# Mutating a minibinder against a DUF1491 family protein

The target, a DUF1491 family protein from Hyphomicrobiales: MRLKAGIFVSALTRRVFGDGGMAVVEKHGSEEAGAIFVRIRHRDGTESLAAPAPQTAFDIDHPDGRLFELRRSRVPESEISEILAREVRFDLDIWVVEIETDSPETYLDFSEN

The starting 70-residue binder: SLEEILRRLMRELQEPKVPDVDPLEEAIEEVKEDEGYDEKIVKGLESIKNSADRSFDAIMLAVFKLIKRL

The two are predicted to dock like this:
């Protein structure tokens, strides 16, 4: 059994605050199964977007974690906002979480390559 | 500074509530007394305090948006 989306988001935000950073839930999604998108704010004011990585056959044995991919890296905030607006329009159950960090790999597991 | 006041507000909102203490009201008073006073920030905080949506997530997001405007 994997973590419910709401529990994953709560744990993520607690870890960021515990390290002295900031985290907010920008859009609340489905507690059980909502896909999780993470807006990453960097110190220079640029943003990155971590989106759910595609599940593949060899990734199906990662039962407790969620894998992410950087769909955008260190771009203007408006570009991230446009992408997220489209995602929300297609699926109202997604979560959007914003975290403040220059090292997102501290908090999120990224797919390789 | 205004940024320091607002960031402290976010951390205080994460903590368990203290009876008879409203961190938003305290932050509003601190901002009014700060050397870098900014009426837009005070109005933003007052709007958050008076909002119909007092959920934790909504308040945190609104305060963070004020920080980004500084």
């Amino acid at each position: 059994m994997r973590l419910k989306a709401g529990i994953f988001v709560s744990a993520l935000t607690r870890r960021v605050f515990g390290d002295g950073g900031m985290a907010v839930v920008e859009k609340h999604g489905s507690e059980e199964a909502g896909a999780i998108f993470v807006r990453i704010r960097h110190r220079d004011g640029t943003e990155s977007l971590a989106a759910p990585a595609p599940q593949t056959a060899f990734d199906i044995d990662h039962p407790d974690g969620r894998l992410f991919e950087l769909r955008r890296s260190r771009v203007p905030e408006s570009e991230i906002s446009e992408i997220l607006a489209r995602e929300v329009r297609f699926d109202l159950d997604i979560w959007v979480v914003e975290i403040e960090t220059d090292s997102p790999e501290t908090y999120l597991d990224f797919s390789e390559n | 500074s205004l940024e320091e006041i607002l960031r402290r507000l976010m951390r205080e909102l994460q903590e368990p509530k203290v009876p008879d203490v409203d961190p938003l009201e305290e932050a509003i008073e601190e901002v009014k007394e700060d050397e870098g006073y900014d009426e837009k920030i005070v109005k933003g905080l007052e709007s958050i305090k008076n909002s119909a949506d007092r959920s934790f997530d909504a308040i945190m997001l609104a305060v963070f948006k004020l920080i980004k405007r500084l």

The site lay mostly on the target's strands, where Met22, Val24 and Val25 formed a hydrophobic patch with helical Phe17, bordered by Glu26, Arg41, Glu98 and Glu100. The binder met this surface with helices 1 and 4. Every structure and binding effect here is a prediction model's presumably reasonable guess, and none was measured. Each mutant was made from and compared with the best design so far, called the template.

## M10R, D57E, F64Y, K68Q

Together, M10R, D57E, F64Y and K68Q were computed to be strongly unfavorable, and the binder could no longer be placed reliably. Its Met10 had rested on target Met22, Asp57 on Val25 and Phe64 on Val24, while its Lys68 paired with target Glu98. Putting charge on the hydrophobic patch and removing a salt bridge were both plausible causes.

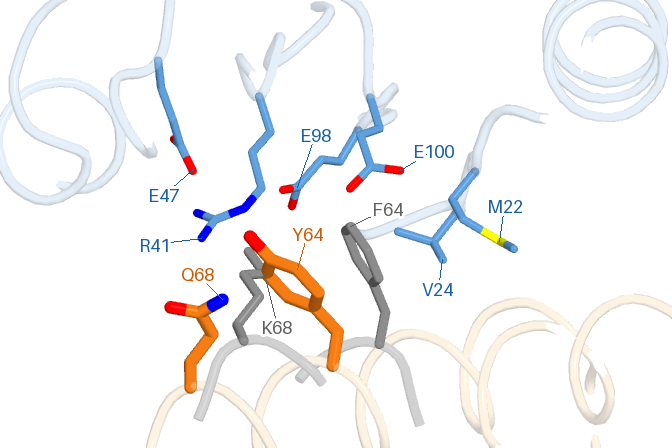
F64Y and K68Q overlaid on the template's pose near target Val24, Arg41 and Glu98, with old side chains gray, new ones orange and target residues blue. These views use one predicted model apiece and draw its polar contacts as dashes; the description keeps to bonds found in a majority of the models.

## K17G, L61T, K65R

The K17G, L61T, K65R mutant was predicted to bind about as well as the template and was set aside. The binder's Thr61 added a hydrogen bond to the target's Val25 backbone, Arg65 only grazed target Glu26, and loop position 17 made no lasting contact. Lost packing against target Met22 and Phe17 may have offset the new bond.

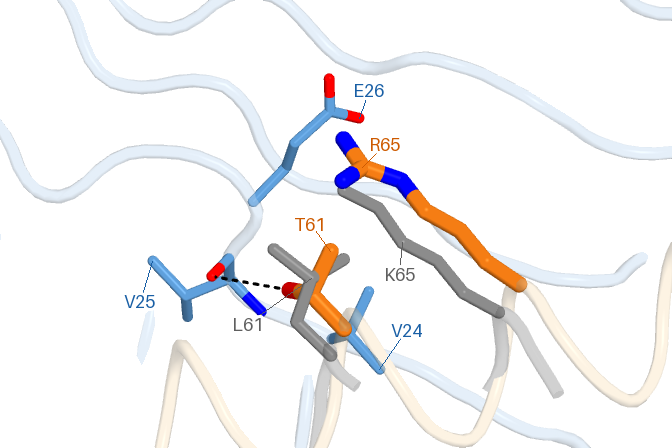
L61T and K65R beside target Val24, Val25 and Glu26.

## M10L, E12K, S51N, F64W

With M10L, E12K, S51N and F64W, the design was predicted to bind better and became the template. Binder Trp64 kept phenylalanine's contacts with target Val24 and Glu98, reached Met22 and Arg41, and hydrogen-bonded to Glu98. An indole offers a broad face and an NH donor, which suits the boundary between nonpolar and acidic surface.

The binder's Leu10 only brushed target Met22, its Arg7 and Arg11 stopped packing there, and its Lys12 and Asn51 lay outside the interface. Tryptophan was therefore the likeliest contributor, though it was never tested alone.

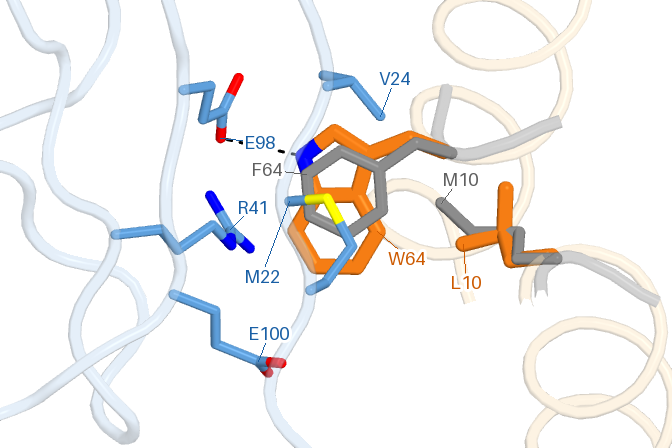
F64W and M10L with target Met22, Val24, Arg41 and Glu98.

## L10F, M60F, W64Q

Much worse binding was predicted for L10F, M60F and W64Q, with no dependable pose. Glutamine could hydrogen-bond but probably could not replace the indole's spread over target Met22, Val24 and Arg41. The rigid phenylalanines may also have fitted poorly where binder Leu10 had met target Met22 and binder Met60 had covered target Phe17 and Val24.

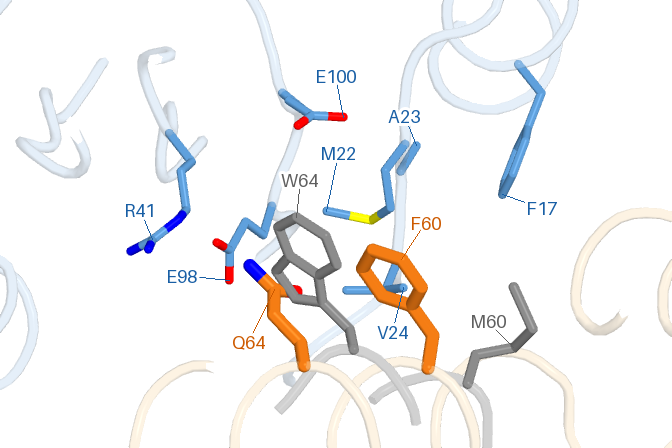
W64Q and M60F overlaid on the template's pose near target Phe17, Val24 and Glu98.

## R7M, L10E, K68R

The combination of R7M, L10E and K68R was computed to be highly unfavorable and gave no convincing complex. Methionine could not keep binder Arg7's salt bridge to target Glu100, and L10E brought an acid toward nonpolar target Met22. K68R preserved the charge that had engaged target Glu47, Glu77 and Glu98, but enlarged it beside the target's positive Arg41.

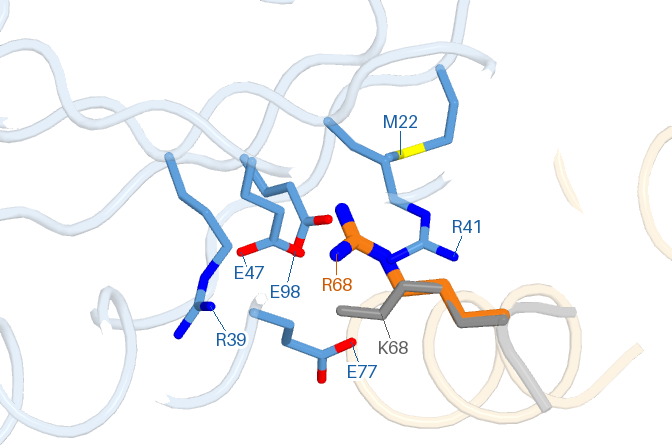
K68R overlaid on the template's pose among target Arg41, Glu47, Glu77 and Glu98.

## Q14N

On its own, Q14N was computed to be favorable, and it was carried forward. This helix 1 residue lay against target Phe17 both before and after losing a methylene. The shorter amide may have sat more neatly, but the contacts did not explain the gain.

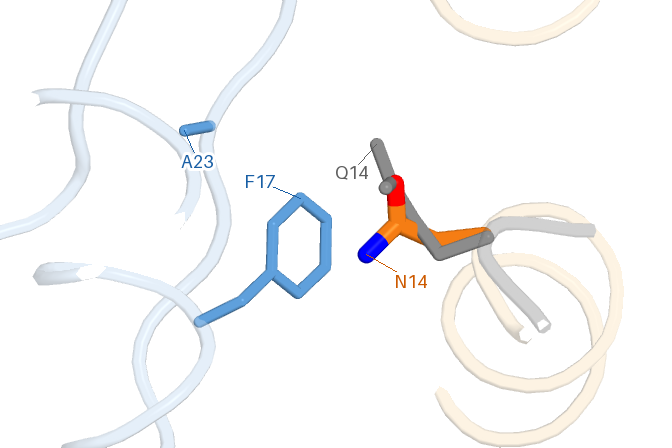
Q14N next to target Phe17 and Ala23.

## R11L, D57M, M60Y, R69K

The R11L, D57M, M60Y, R69K mutant was predicted to bind far worse, and its placement was uncertain. Binder Arg11 had hydrogen-bonded to the target backbone at Phe17 and Gly21, which a leucine side chain cannot do. Bulkier residues at binder positions 57 and 60 may also have disturbed packing on target Val25 and Phe17. Position 69 had no regular partner.

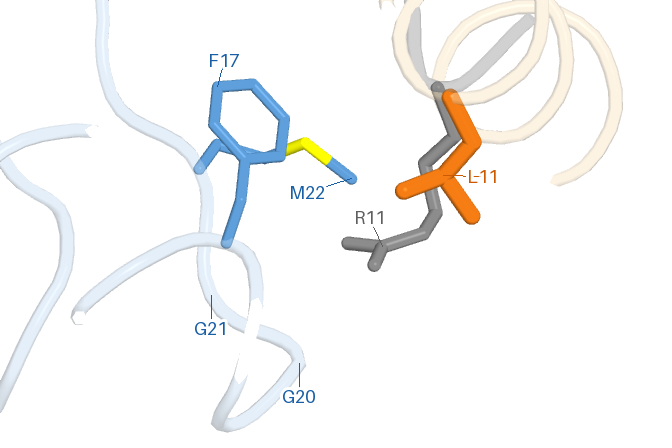
R11L overlaid on the template's pose by target Phe17, Gly20, Gly21 and Met22.

## L61T

L61T alone was computed to be neutral, so the template stayed. Threonine retained leucine's packing against target Glu26 and again bonded to the Val25 backbone. Binder Arg11 meanwhile lost its bond to target Phe17, perhaps making an even trade.

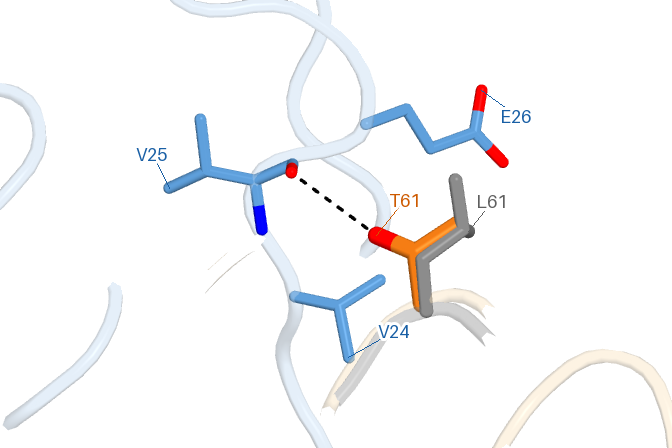
L61T alongside target Val24, Val25 and Glu26.

## P16K, L61T, K65R

Better binding was predicted for P16K, L61T and K65R, and all three entered the template. Binder Thr61 made its backbone bond to target Val25, and binder Arg65 formed a salt bridge with target Glu26, where lysine had found no stable partner. That pairing may have helped, since it was missing from the earlier neutral mutant carrying both mutations. The binder's Lys16 stayed off the target, but an indirect contribution could not be excluded.

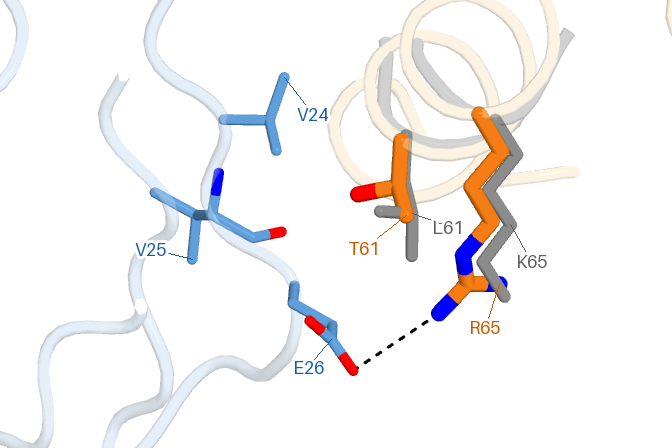
L61T and K65R facing target Val25 and Glu26.

## R7Y, R11V, K68Q

Introducing R7Y, R11V and K68Q was computed to be very unfavorable, leaving no trustworthy pose. The binder's Arg7 had paired with target Glu100, its Lys68 with target Glu47, Glu77 and Glu98, and its Arg11 had gripped the target backbone at Phe17, Gly20 and Gly21. Neutral replacements presumably dismantled much of this polar network.

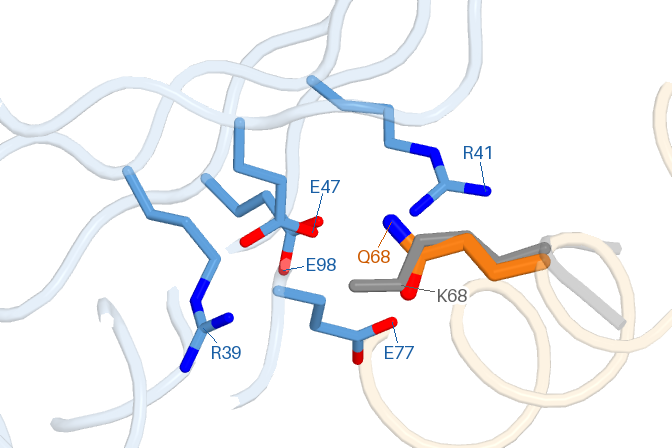
K68Q overlaid on the template's pose near target Arg41, Glu47, Glu77 and Glu98.

## E3D, N51D, I59V

The E3D, N51D, I59V mutant was predicted to bind better and took over as the template. These binder positions, in helix 1, a loop and helix 4, made no persistent contact with the target before or after. An effect on the binder's own fold was possible, but the interface offered no explanation.

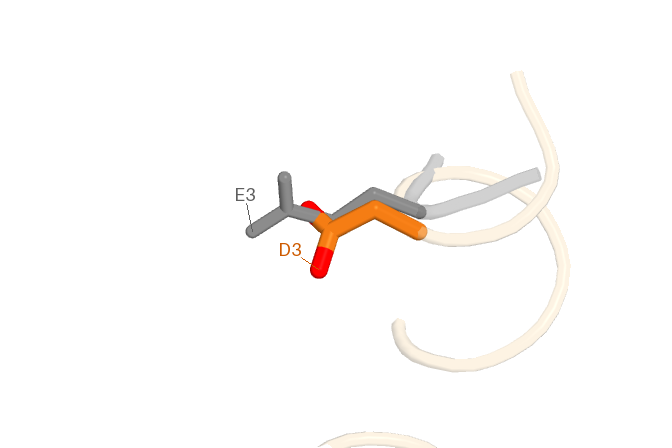
E3D, with no target residue close enough to draw.

## D34E, A52P, S55D

D34E, A52P and S55D left predicted binding essentially unchanged and were not kept. All sat in binder loops outside the interface, which apparently tolerated a proline and extra negative charge.

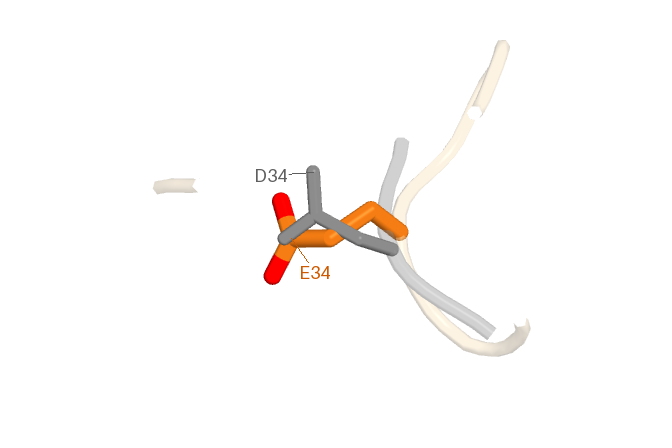
D34E, with no target residue within drawing range.

## V21A, K43E, A52P

Little difference in binding was computed for V21A, K43E and A52P, and the template stood. These positions in binder helices 2 and 3 and a loop did not engage the target, which may be why even a charge reversal was tolerated.

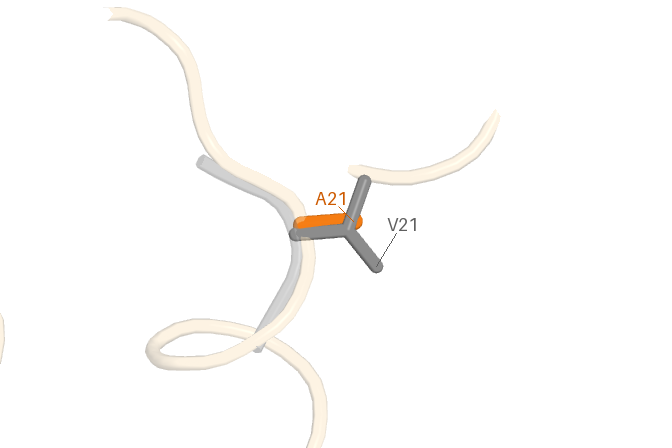
V21A, with no target residue near enough to show.

## A58Q, A62G, R69S

The A58Q, A62G, R69S mutant was predicted to bind much like the template and was not adopted. Although all three positions belonged to binder helix 4, neither the old nor the new residues held a contact with the target.

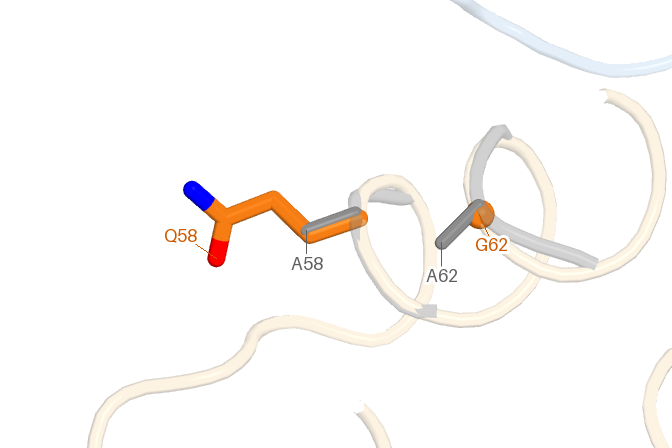
A58Q and A62G, with no target residue close enough to appear.

## R7P, R65F, K68I

R7P, R65F and K68I were computed to be sharply unfavorable, with no reliable docking. They removed the binder charges that had paired with target Glu100, with Glu26, and with the Glu47, Glu77 and Glu98 cluster, respectively. Nonpolar side chains make poor partners for carboxylates, and proline may also have distorted helix 1.

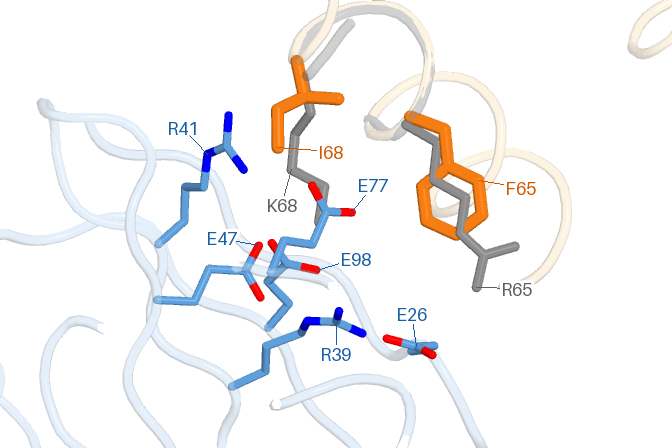
K68I and R65F overlaid on the template's pose near target Glu26, Glu47, Glu77 and Glu98.

## R7N, N14H, D57E, M60R

Far worse binding was predicted for R7N, N14H, D57E and M60R, and no clear pose emerged. Asparagine could not sustain the salt bridge to target Glu100, and M60R put charge where methionine had covered target Phe17 and Val24. The larger residues at binder positions 14 and 57 might also have upset, respectively, packing on target Phe17 and a hydrogen bond to target His28.

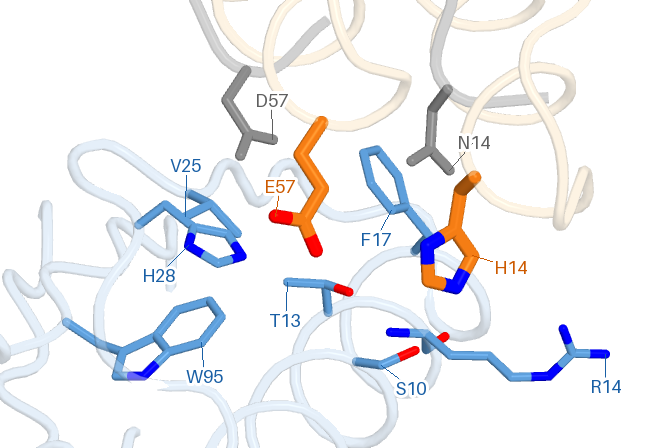
N14H and D57E with target Phe17, Val25 and His28.

## The final design and what the target wants

The best design carried E3D, M10L, E12K, Q14N, P16K, S51D (by way of asparagine), I59V, L61T, F64W and K65R. It was predicted to bind far better than the start, with a confidently modelled interface.

Its sequence: SLDEILRRLLRKLNEKKVPDVDPLEEAIEEVKEDEGYDEKIVKGLESIKNDADRSFDAVMTAVWRLIKRL

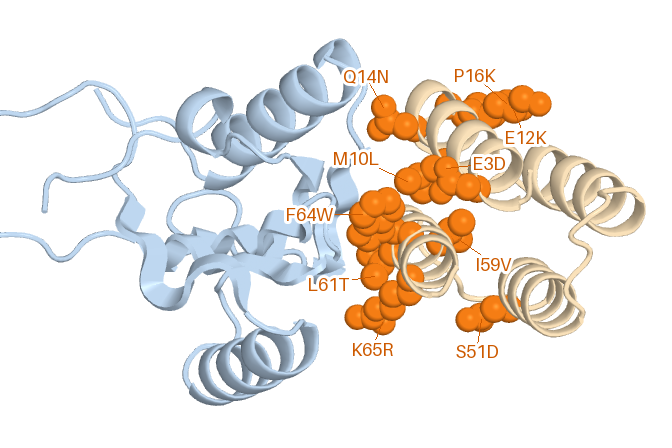
The final complex, with the target pale blue, the binder pale orange and side chains that differ from the start as orange spheres.

The predictions favored nonpolar cover for target Phe17, Met22 and Val24, supplied by binder Leu10, Met60 and Trp64, whose indole also bonded to target Glu98. At binder position 14, they preferred asparagine to glutamine.

Around that core they favored positive side chains: binder Arg7 for target Glu100, Arg65 for target Glu26, Lys68 for the target's glutamate cluster, and Arg11 for the target backbone near Gly20. Binder Asp57 and Thr61 added hydrogen bonds from short side chains, although threonine alone brought no predicted gain.

The predictions argued against placing charge at binder positions 10 or 60, giving up the indole at 64, or stripping the basic rim. Each of those warnings came from mutants with several mutations, so the cost of any single one remained an inference.